# Reworking a two-helix contact on Methylated-DNA--protein-cysteine methyltransferase, mutation by mutation

The target is Methylated-DNA--protein-cysteine methyltransferase from a Moraxellaceae bacterium, and the binder is an 84-residue miniprotein.

Target sequence: MGEKQQAILMALNAIPEGHVTSYGEVARRAGLPGYARMVCRVLRDLPDRSTTPWWRVIRADGRFGMDEDCVAGREQRQRLRAEGVNMSASKVTGPWWQA

Starting binder, the first reference: SERARESREFIEKSHEFSDKVNELAPLIGSEKEKEEFYEKLTELQDKLIDLTGENVSEEDKREIFKLMSEILEILAKAIERLNQ

Modelled complex:
Amino acid sequence: MGEKQQAILMALNAIPEGHVTSYGEVARRAGLPGYARMVCRVLRDLPDRSTTPWWRVIRADGRFGMDEDCVAGREQRQRLRAEGVNMSASKVTGPWWQA
Amino acid sequence: SERARESREFIEKSHEFSDKVNELAPLIGSEKEKEEFYEKLTELQDKLIDLTGENVSEEDKREIFKLMSEILEILAKAIERLNQ
Repeated sequence: MGEKQQAILMALNAIPEGHVTSYGEVARRAGLPGYARMVCRVLRDLPDRSTTPWWRVIRADGRFGMDEDCVAGREQRQRLRAEGVNMSASKVTGPWWQA
Repeated sequence: SERARESREFIEKSHEFSDKVNELAPLIGSEKEKEEFYEKLTELQDKLIDLTGENVSEEDKREIFKLMSEILEILAKAIERLNQ
């Protein structure tokens, strides 16, 4: 696993419970502004038994990046609700991960 | 389809733009402007990641071009300062 991938994983694992962030913000916190696509790759390639909180990453406008029609999209919503994240059916209002 | 292919090309070229302007970040001497640059770049990339390959709407294109224009304006100011 490369240094950039490790930095992204560290940033992902730092997202606090009950908070959300964007792909771009994960990249920025990893010290890799402009690497948001690599964040997507790292999330996609997570092992099934990973404890990395992939469900805490959403679109910057607060909308979900995955449809309720897919299993992962439904699981994301369920986990965020269980963590007490403020959300409607279509949008998360916060709290957002702050510096 | 042709529209889906054109949308995928637009998304890919927009990512290429993002990569190329990121390489120019060192030209920005002002910390405040560099922070603004990265904020816009992050916003651009977040929008691009959310797009599908099926169809990119005209609204999506306008928003992306607006962000690109703002990024270029920051870079243009930085380049102008280097030439002074």

Every structure and every statement about binding below comes from computation, not from an experiment.

## Helix 2 along G24, G34 and R59

The first mutant carried D46S. D46 sat on the binder's helix 2, where its side chain hydrogen-bonded to the target's S22 and to the backbone of G24, and it also rested against the target's A60. Scored D46S. Predicted verdict: loss. The model could not settle S46 in a reliable position. Serine is shorter than aspartate and has no charge, so it probably could not replace those contacts. D46 stayed.

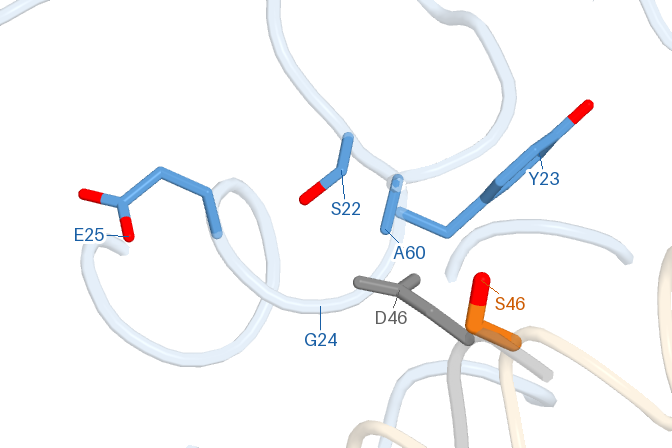
Close-up of D46S near the target's S22, G24 and A60, with the old side chain in gray, the new one in orange and target residues in blue. The close-ups each come from a single predicted structure, whose polar contacts are dashed; some don't hold up in repeat predictions, and the text doesn't count them.

Next came L41Y, also on helix 2. L41 was a mid-sized greasy residue lying against the target's G34. Binder with L41Y: a weaker predicted hit than the reference. Y41 had no dependable placement either. A likely reason is size, since tyrosine is much bulkier than leucine and may not have fitted the same space. The reference kept L41.

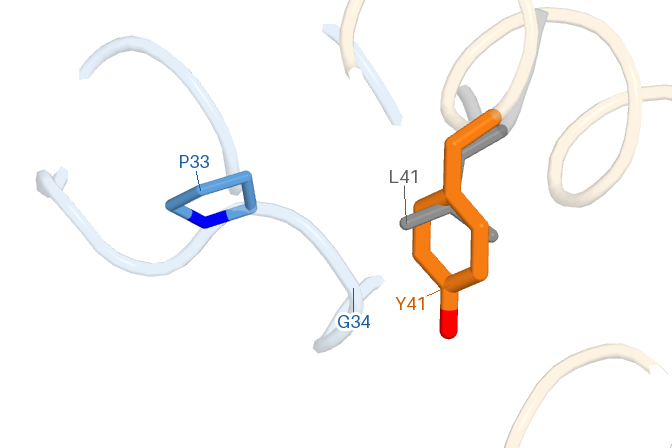
Close-up of L41Y beside the target's P33 and G34.

D50R reversed a charge further along helix 2. D50 packed on the target's R59 and formed a salt bridge with it. The binder bearing D50R was predicted to stick to the target worse than the reference. R50 was not placed with confidence, but the chemistry suggests a cause: an arginine here gives up the attraction to R59 and may repel it instead. D50 was retained.

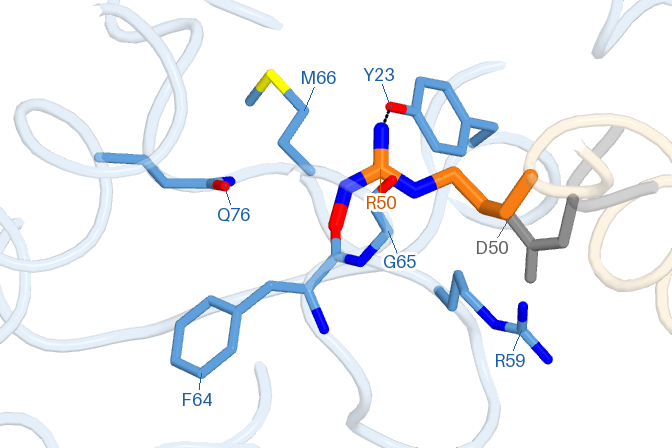
Close-up of D50R, with the target's R59, F64, G65 and M66 among the residues drawn.

## Helix 1 at R37

E12T moved to the binder's helix 1, where E12 made a salt bridge with the target's R37. The E12T variant binds the target about equally, probably. T12 had no lasting contact with the target, so the salt bridge disappeared at little predicted cost. One possibility is that D19, which also paired with R37 in the starting design, covered for it. The reference kept E12.

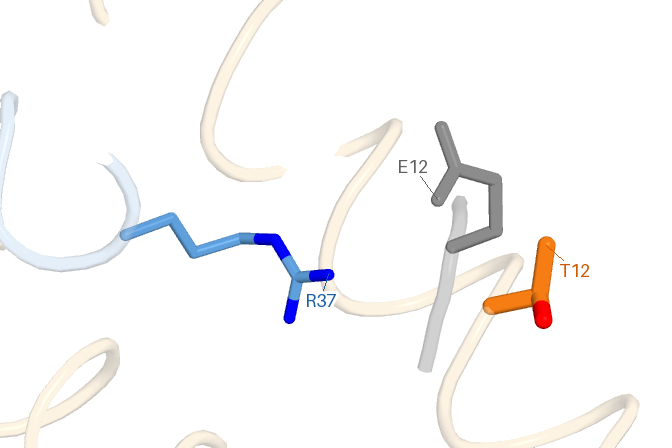
Close-up of E12T and the target's R37.

## The end of helix 2, by R59

D50L returned to the residue that bridged to the target's R59, this time swapping the charge for a greasy side chain. As long as D50L is included, the binder is predicted to outbind the reference. L50 packed on the target's Y23 as well as R59. The extra nonpolar contact with the tyrosine may have outweighed the missing salt bridge. L50 went into the new reference.

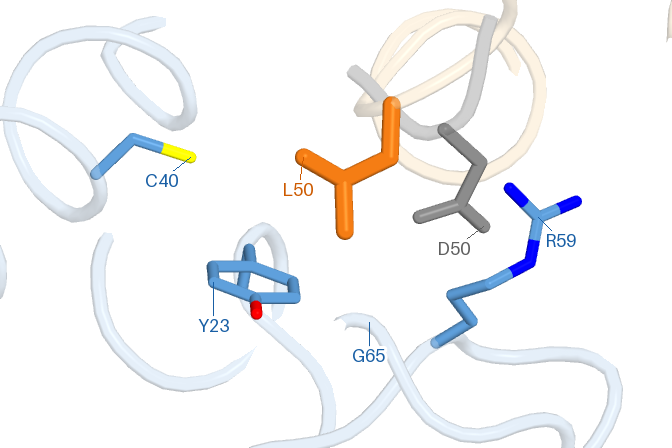
Close-up of D50L with the target's Y23, C40, R59 and G65.

L51R changed the next residue on helix 2. L51 had no steady contact with the target. For binding to the target, L51R was beneficial by prediction, and by a large margin. The contacts don't explain why: R51 sat near the target's R59, and two positive charges should repel. Elsewhere, L50 gained packing on the target's C40, N22 moved its hydrogen bond from the backbone of P33 to that of G34, and D46 lost its hydrogen bonds to S22 and G24. R51 was carried forward.

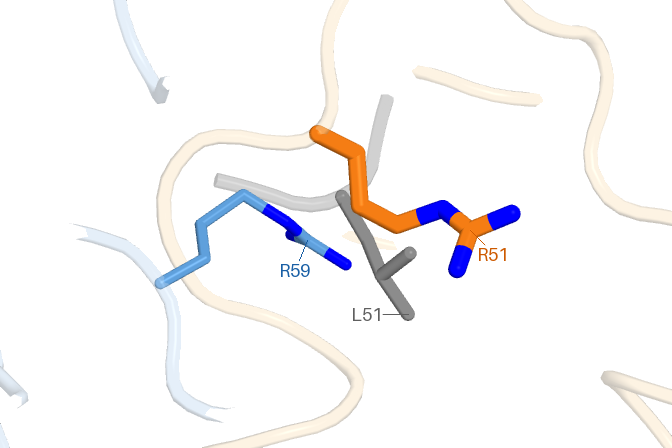
Close-up of L51R near the target's R59.

L50Y then tested an aromatic ring at position 50. In the updated reference, L50 packed on the target's Y23, C40 and G65. Scored L50Y. Predicted verdict: a heavy loss. Y50 packed on R59 instead, and the binder's neighboring I49 lost its packing on R37 and a backbone hydrogen bond to R59. Tyrosine was probably too large for the space leucine had filled. L50 remained.

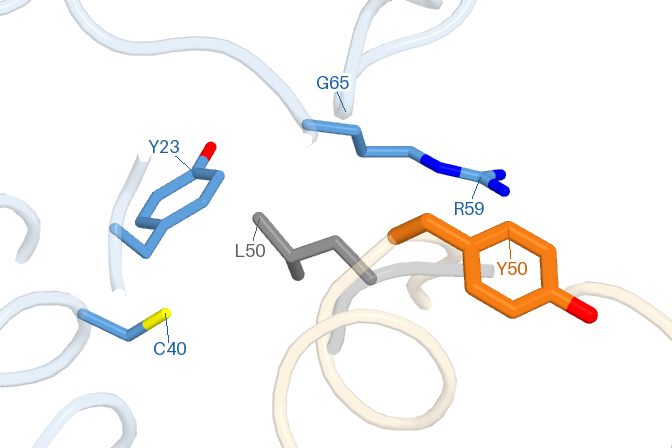
Close-up of L50Y with the target's Y23, C40, R59 and G65.

## The middle of helix 2, around G34 and A60

One mutant combined three mutations on helix 2: Q45W, D46A and L50P. Q45 hydrogen-bonded to the backbone of the target's G34 and packed on G34 and A36, D46 packed on A60, and L50 covered Y23, C40 and G65. Binder with Q45W, D46A and L50P: a far weaker predicted hit than the reference. None of the three new residues was modelled in a trustworthy position. Proline commonly disrupts helices, which may have contributed, but the mutations were made together and the blame can't be divided. All three were dropped.

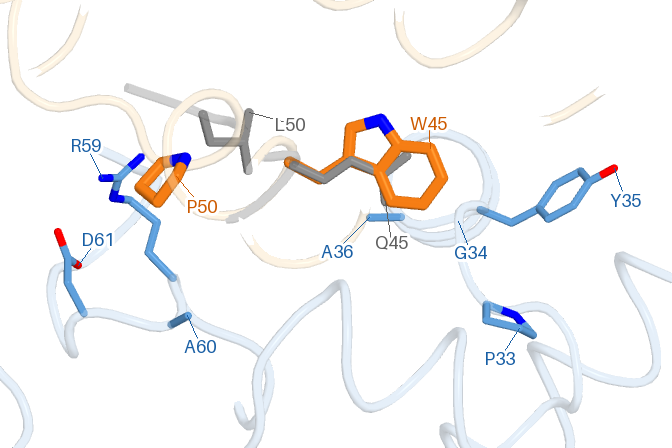
Close-up of Q45W and L50P, with the mutant laid onto the earlier design's pose, near target residues including G34, A36, R59 and A60.

L41I kept position 41 greasy and changed only the side chain's shape. L41 still packed on the target's G34. The binder bearing L41I was predicted to stick to the target worse than the reference. I41 only grazed G34, and L50 lost its contact with C40. This happened even though D46 regained its hydrogen bonds to S22 and the backbone of G24. Isoleucine branches closer to the helix backbone than leucine, so it may have reached G34 less well. L41 stayed.

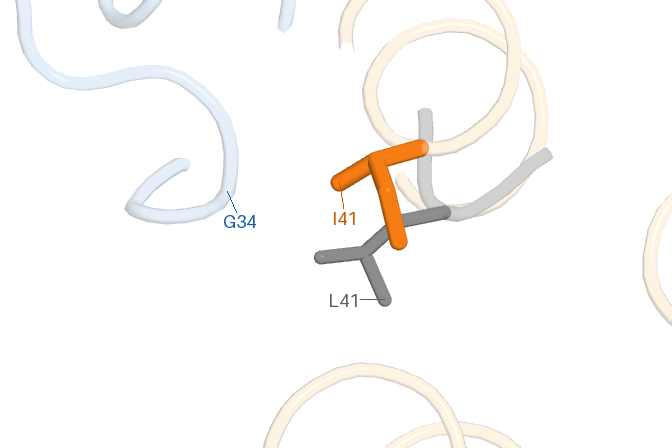
Close-up of L41I at the target's G34.

## Across R37, Y23 and A60

Another triple mutant joined H15Y on helix 1 with L50D and R51D on helix 2. H15 packed on the target's R37, L50 on Y23, C40 and G65, and R51 lay near R59. The H15Y, L50D, R51D variant binds the target much worse, probably. Y15 still packed on R37, but D50 made only slight contact with G65, D51 moved onto M66, and I49 lost its packing on A36 and R37. Replacing a leucine with a charged residue probably cost nonpolar contact, though this mutant can't separate the three effects. The reference was unchanged.

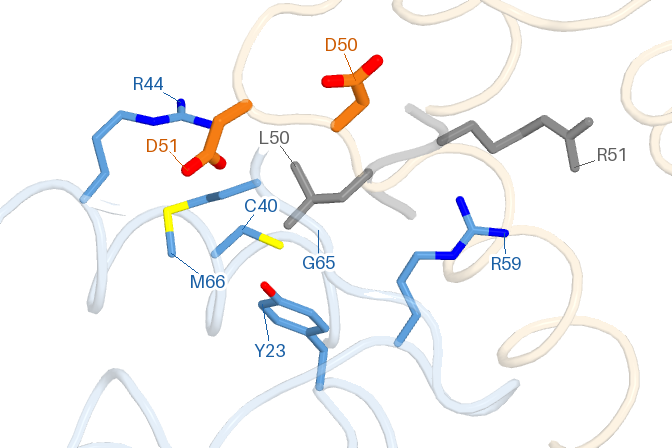
Close-up of L50D and R51D with target residues including Y23, C40, R59 and M66.

D46V put a greasy residue where D46 packed on the target's A60. As long as D46V is included, the binder is predicted to underperform the reference. V46 packed on Y23 instead, while I49 lost its contacts with Y23 and A36. Q45 gave up packing on G34 but gained a hydrogen bond to the backbone of R37. Valine can't supply aspartate's charge or hydrogen bonds, which may be why its new contact did not compensate. D46 was kept.

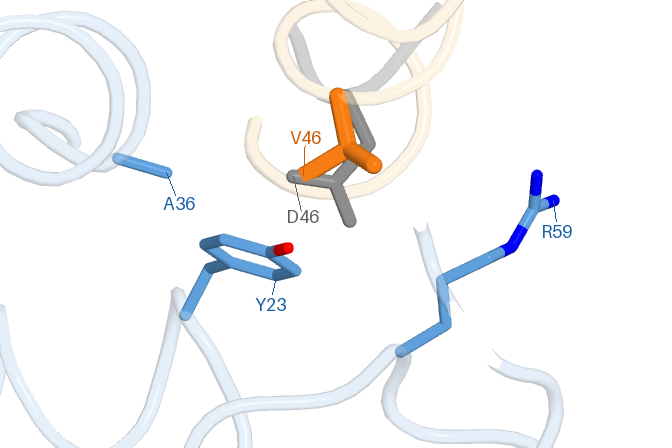
Close-up of D46V, with the old binder laid onto the new pose, near the target's Y23, A36 and R59.

D46N was a subtler test at the same residue, since asparagine is close to aspartate in size but has no charge. For binding to the target, D46N was harmful by prediction, and strongly so. N46 had no reliable modelled position. The result hints that the negative charge mattered, although the contacts show no positively charged partner for it. D46 stayed again.

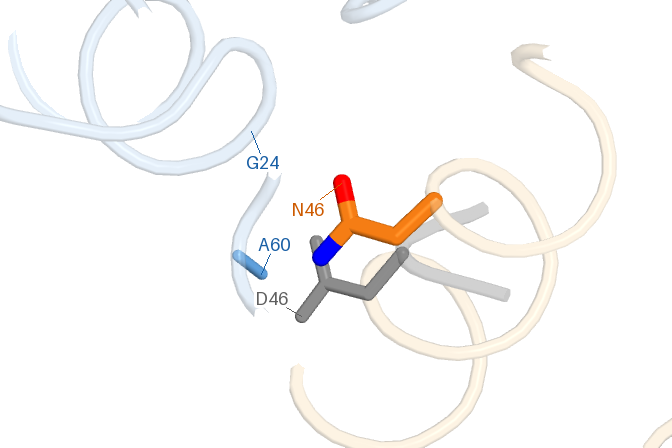
Close-up of D46N with the target's G24 and A60.

I49M altered the greasy center of helix 2. I49 packed on the target's Y23, A36, R37 and C40, and its backbone hydrogen-bonded to R59. Scored I49M. Predicted verdict: another heavy loss. M49 kept all of these except Y23. R51 even gained a salt bridge with the target's D67, yet L50 lost its packing on Y23, C40 and G65. Methionine is longer and more flexible than isoleucine, so it may have disturbed the tight packing around it. I49 was retained.

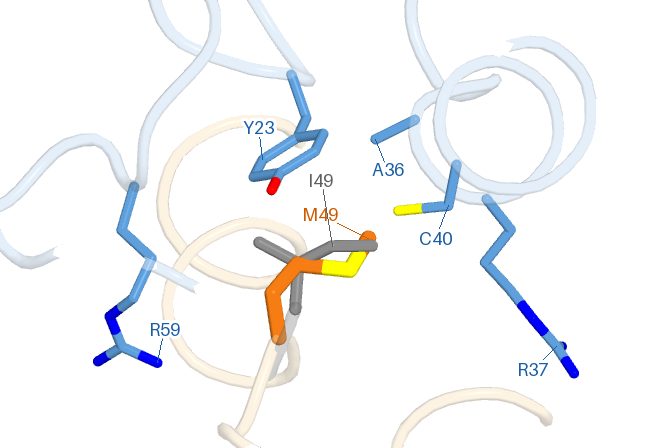
Close-up of I49M with the target's Y23, A36, R37, C40 and R59.

## The face along P33, G34 and R37

N22L replaced a polar residue on helix 1. N22 packed on the target's G34 and hydrogen-bonded to its backbone. Binder with N22L: a stronger predicted hit than the reference. L22 packed on both G34 and Y35, and D19 gained packing on R37. Greasy contact with the tyrosine probably repaid the lost hydrogen bond. L22 joined the reference.

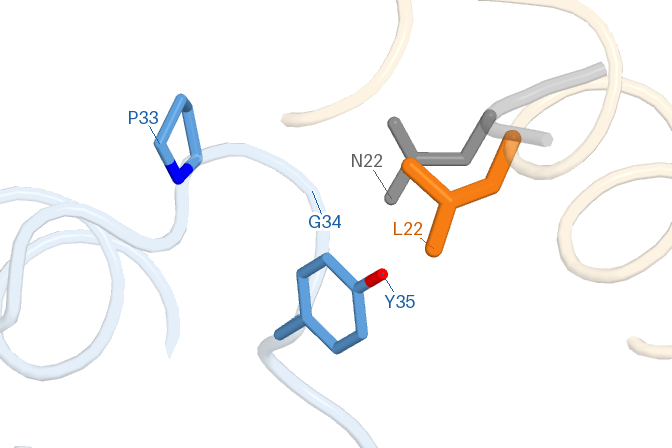
Close-up of N22L beside the target's P33, G34 and Y35.

Y38F removed a single hydroxyl from a helix 2 residue that packed on the target's P33. The binder bearing Y38F was predicted to stick to the target as well as the reference. F38 kept the contact with P33, although D19 lost its packing on R37. The aromatic ring probably did most of the work here, not the hydroxyl. The reference kept Y38.

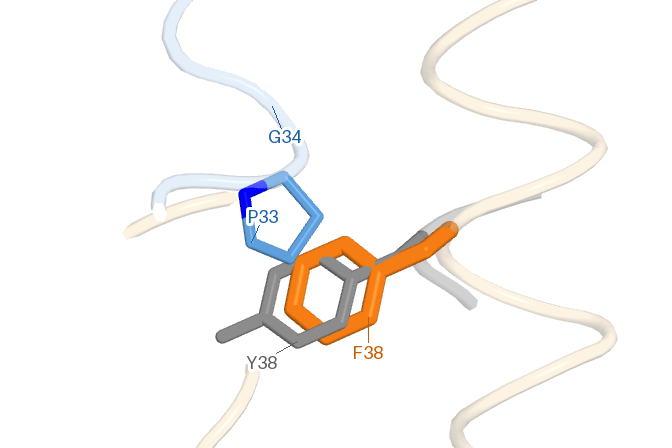
Close-up of Y38F against the target's P33 and G34.

H15Y was then tried alone. H15 packed on the target's R37 from helix 1. The H15Y variant binds the target far worse, probably. Y15 held on to R37, but D19 and I49 both lost their packing on it, and L50 came away from C40. The larger ring may have crowded its neighbors around R37. H15 remained.

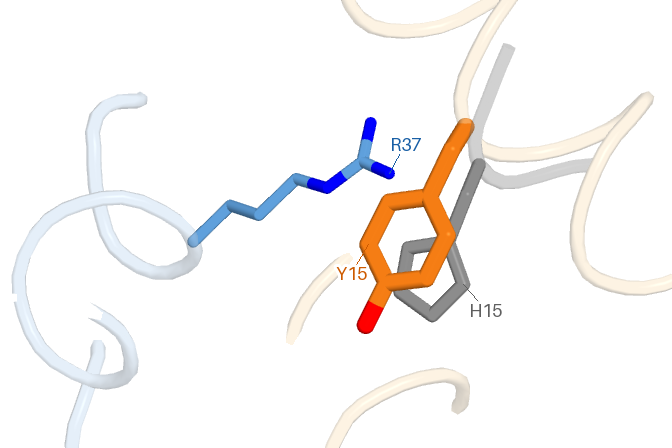
Close-up of H15Y at the target's R37.

## The end of helix 2 and the loop after it

R51H exchanged the arginine near the target's R59 for a smaller, less strongly charged residue. As long as R51H is included, the binder is predicted to underperform the reference by a wide margin. H51 made no steady contact with the target. D19 and I49 lost packing on R37, as L50 did on C40. Easing the crowding of positive charge did not help, and the contacts leave the reason unclear. R51 stayed.

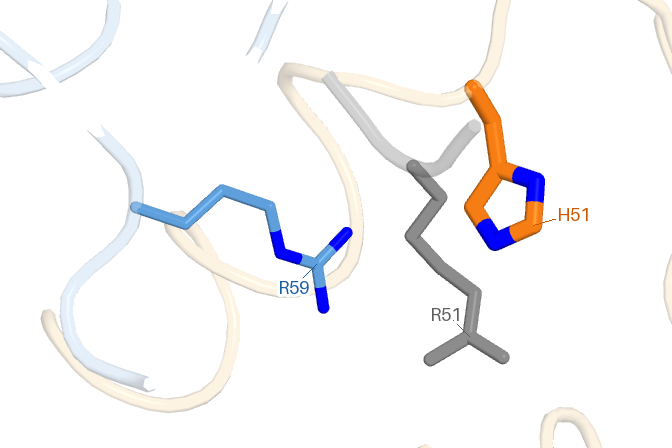
Close-up of R51H near the target's R59.

The next mutant combined H15W on helix 1, L50D on helix 2 and T52E in the loop that follows. H15 packed on the target's R37, L50 on Y23, C40 and G65, and T52 had only faint contact with F64, G65 and M66. For binding to the target, H15W, L50D and T52E together were beneficial by prediction. The binder shifted on the target. W15 packed on R37, and E12 replaced D19 as its salt-bridge partner. The side chain of D50 hydrogen-bonded to the backbone of A60 and D61, while its own backbone hydrogen-bonded to R59 and R63. E52 only brushed R59. Polar D50 probably suited this new position, but the gain belongs to the set. All three were carried forward.

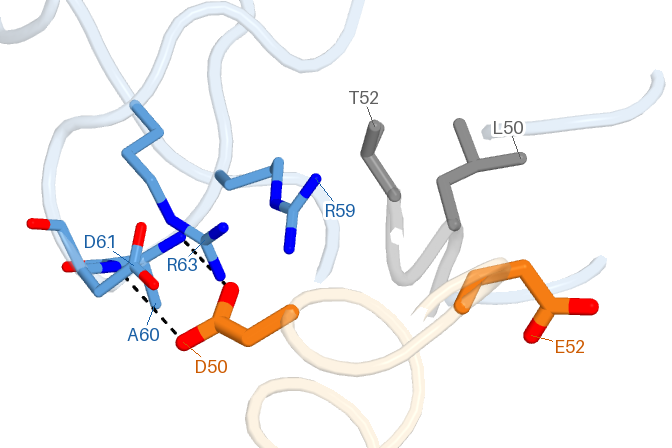
Close-up of L50D and T52E, with the old binder laid onto the new pose, near the target's R59, A60, D61 and R63.

D50A followed, cutting the new aspartate back to a methyl group. Scored D50A. Predicted verdict: loss. A50 packed only on R59, without the hydrogen bonds to A60 and D61. L41 lost its contact with G34, T42 its contact with G24, and D46 its hydrogen bond to S22. Alanine has no polar side chain to replace aspartate's bonds, which probably explains much of the drop. D50 stayed, leaving the H15W, L50D, T52E mutant as the best design overall, predicted to bind far better than the starting one.

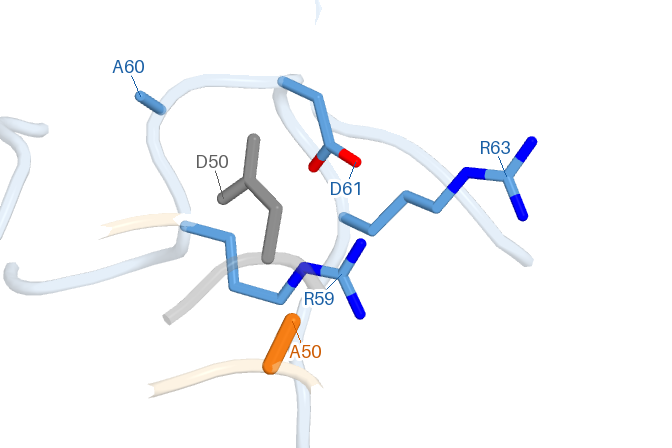
Close-up of D50A with the target's R59, A60, D61 and R63.

Final binder: SERARESREFIEKSWEFSDKVLELAPLIGSEKEKEEFYEKLTELQDKLIDREGENVSEEDKREIFKLMSEILEILAKAIERLNQ

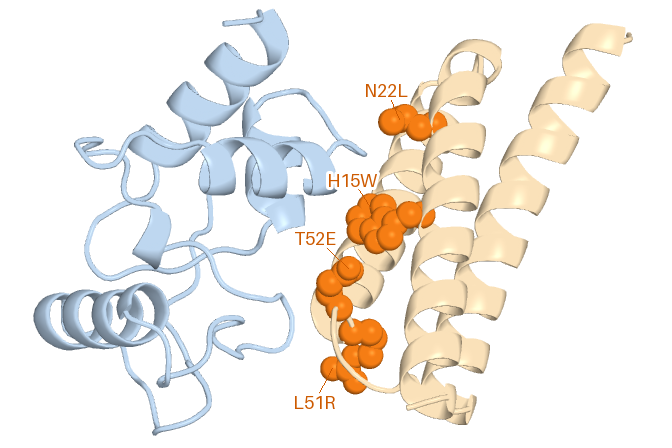
The whole final complex, with the target in pale blue, the binder in pale orange and the side chains that differ from the start as orange spheres.

## What this target wants from a binder

The predictions favor a greasy strip with charged residues placed around it. L41 should stay leucine against G34, since both tyrosine and isoleucine scored worse. I49 belongs against Y23, A36 and C40, where methionine did badly. L22 suits G34 and Y35 better than asparagine did, and position 38 needs an aromatic ring over P33, with or without the hydroxyl.

D46 is the clearest polar requirement. Serine, valine and asparagine all lost on their own, and alanine lost as part of a triple mutant, so aspartate is the safe choice by S22, G24 and A60.

Position 50 depends on its surroundings. Leucine beat aspartate in the early pose, but aspartate worked in the final one, where alanine did not. Avoid arginine and tyrosine there. Arginine at 51 was strongly favored over leucine and histidine. In the final model it pairs with D61, while E54 pairs with R59 and R63.

Around R37, tyrosine at 15 looks like a poor choice. Tryptophan came in with a winning set but was never tested alone, and the same caution applies to E52. E12 pairs with R37 in the final model, although losing it cost little in the starting design.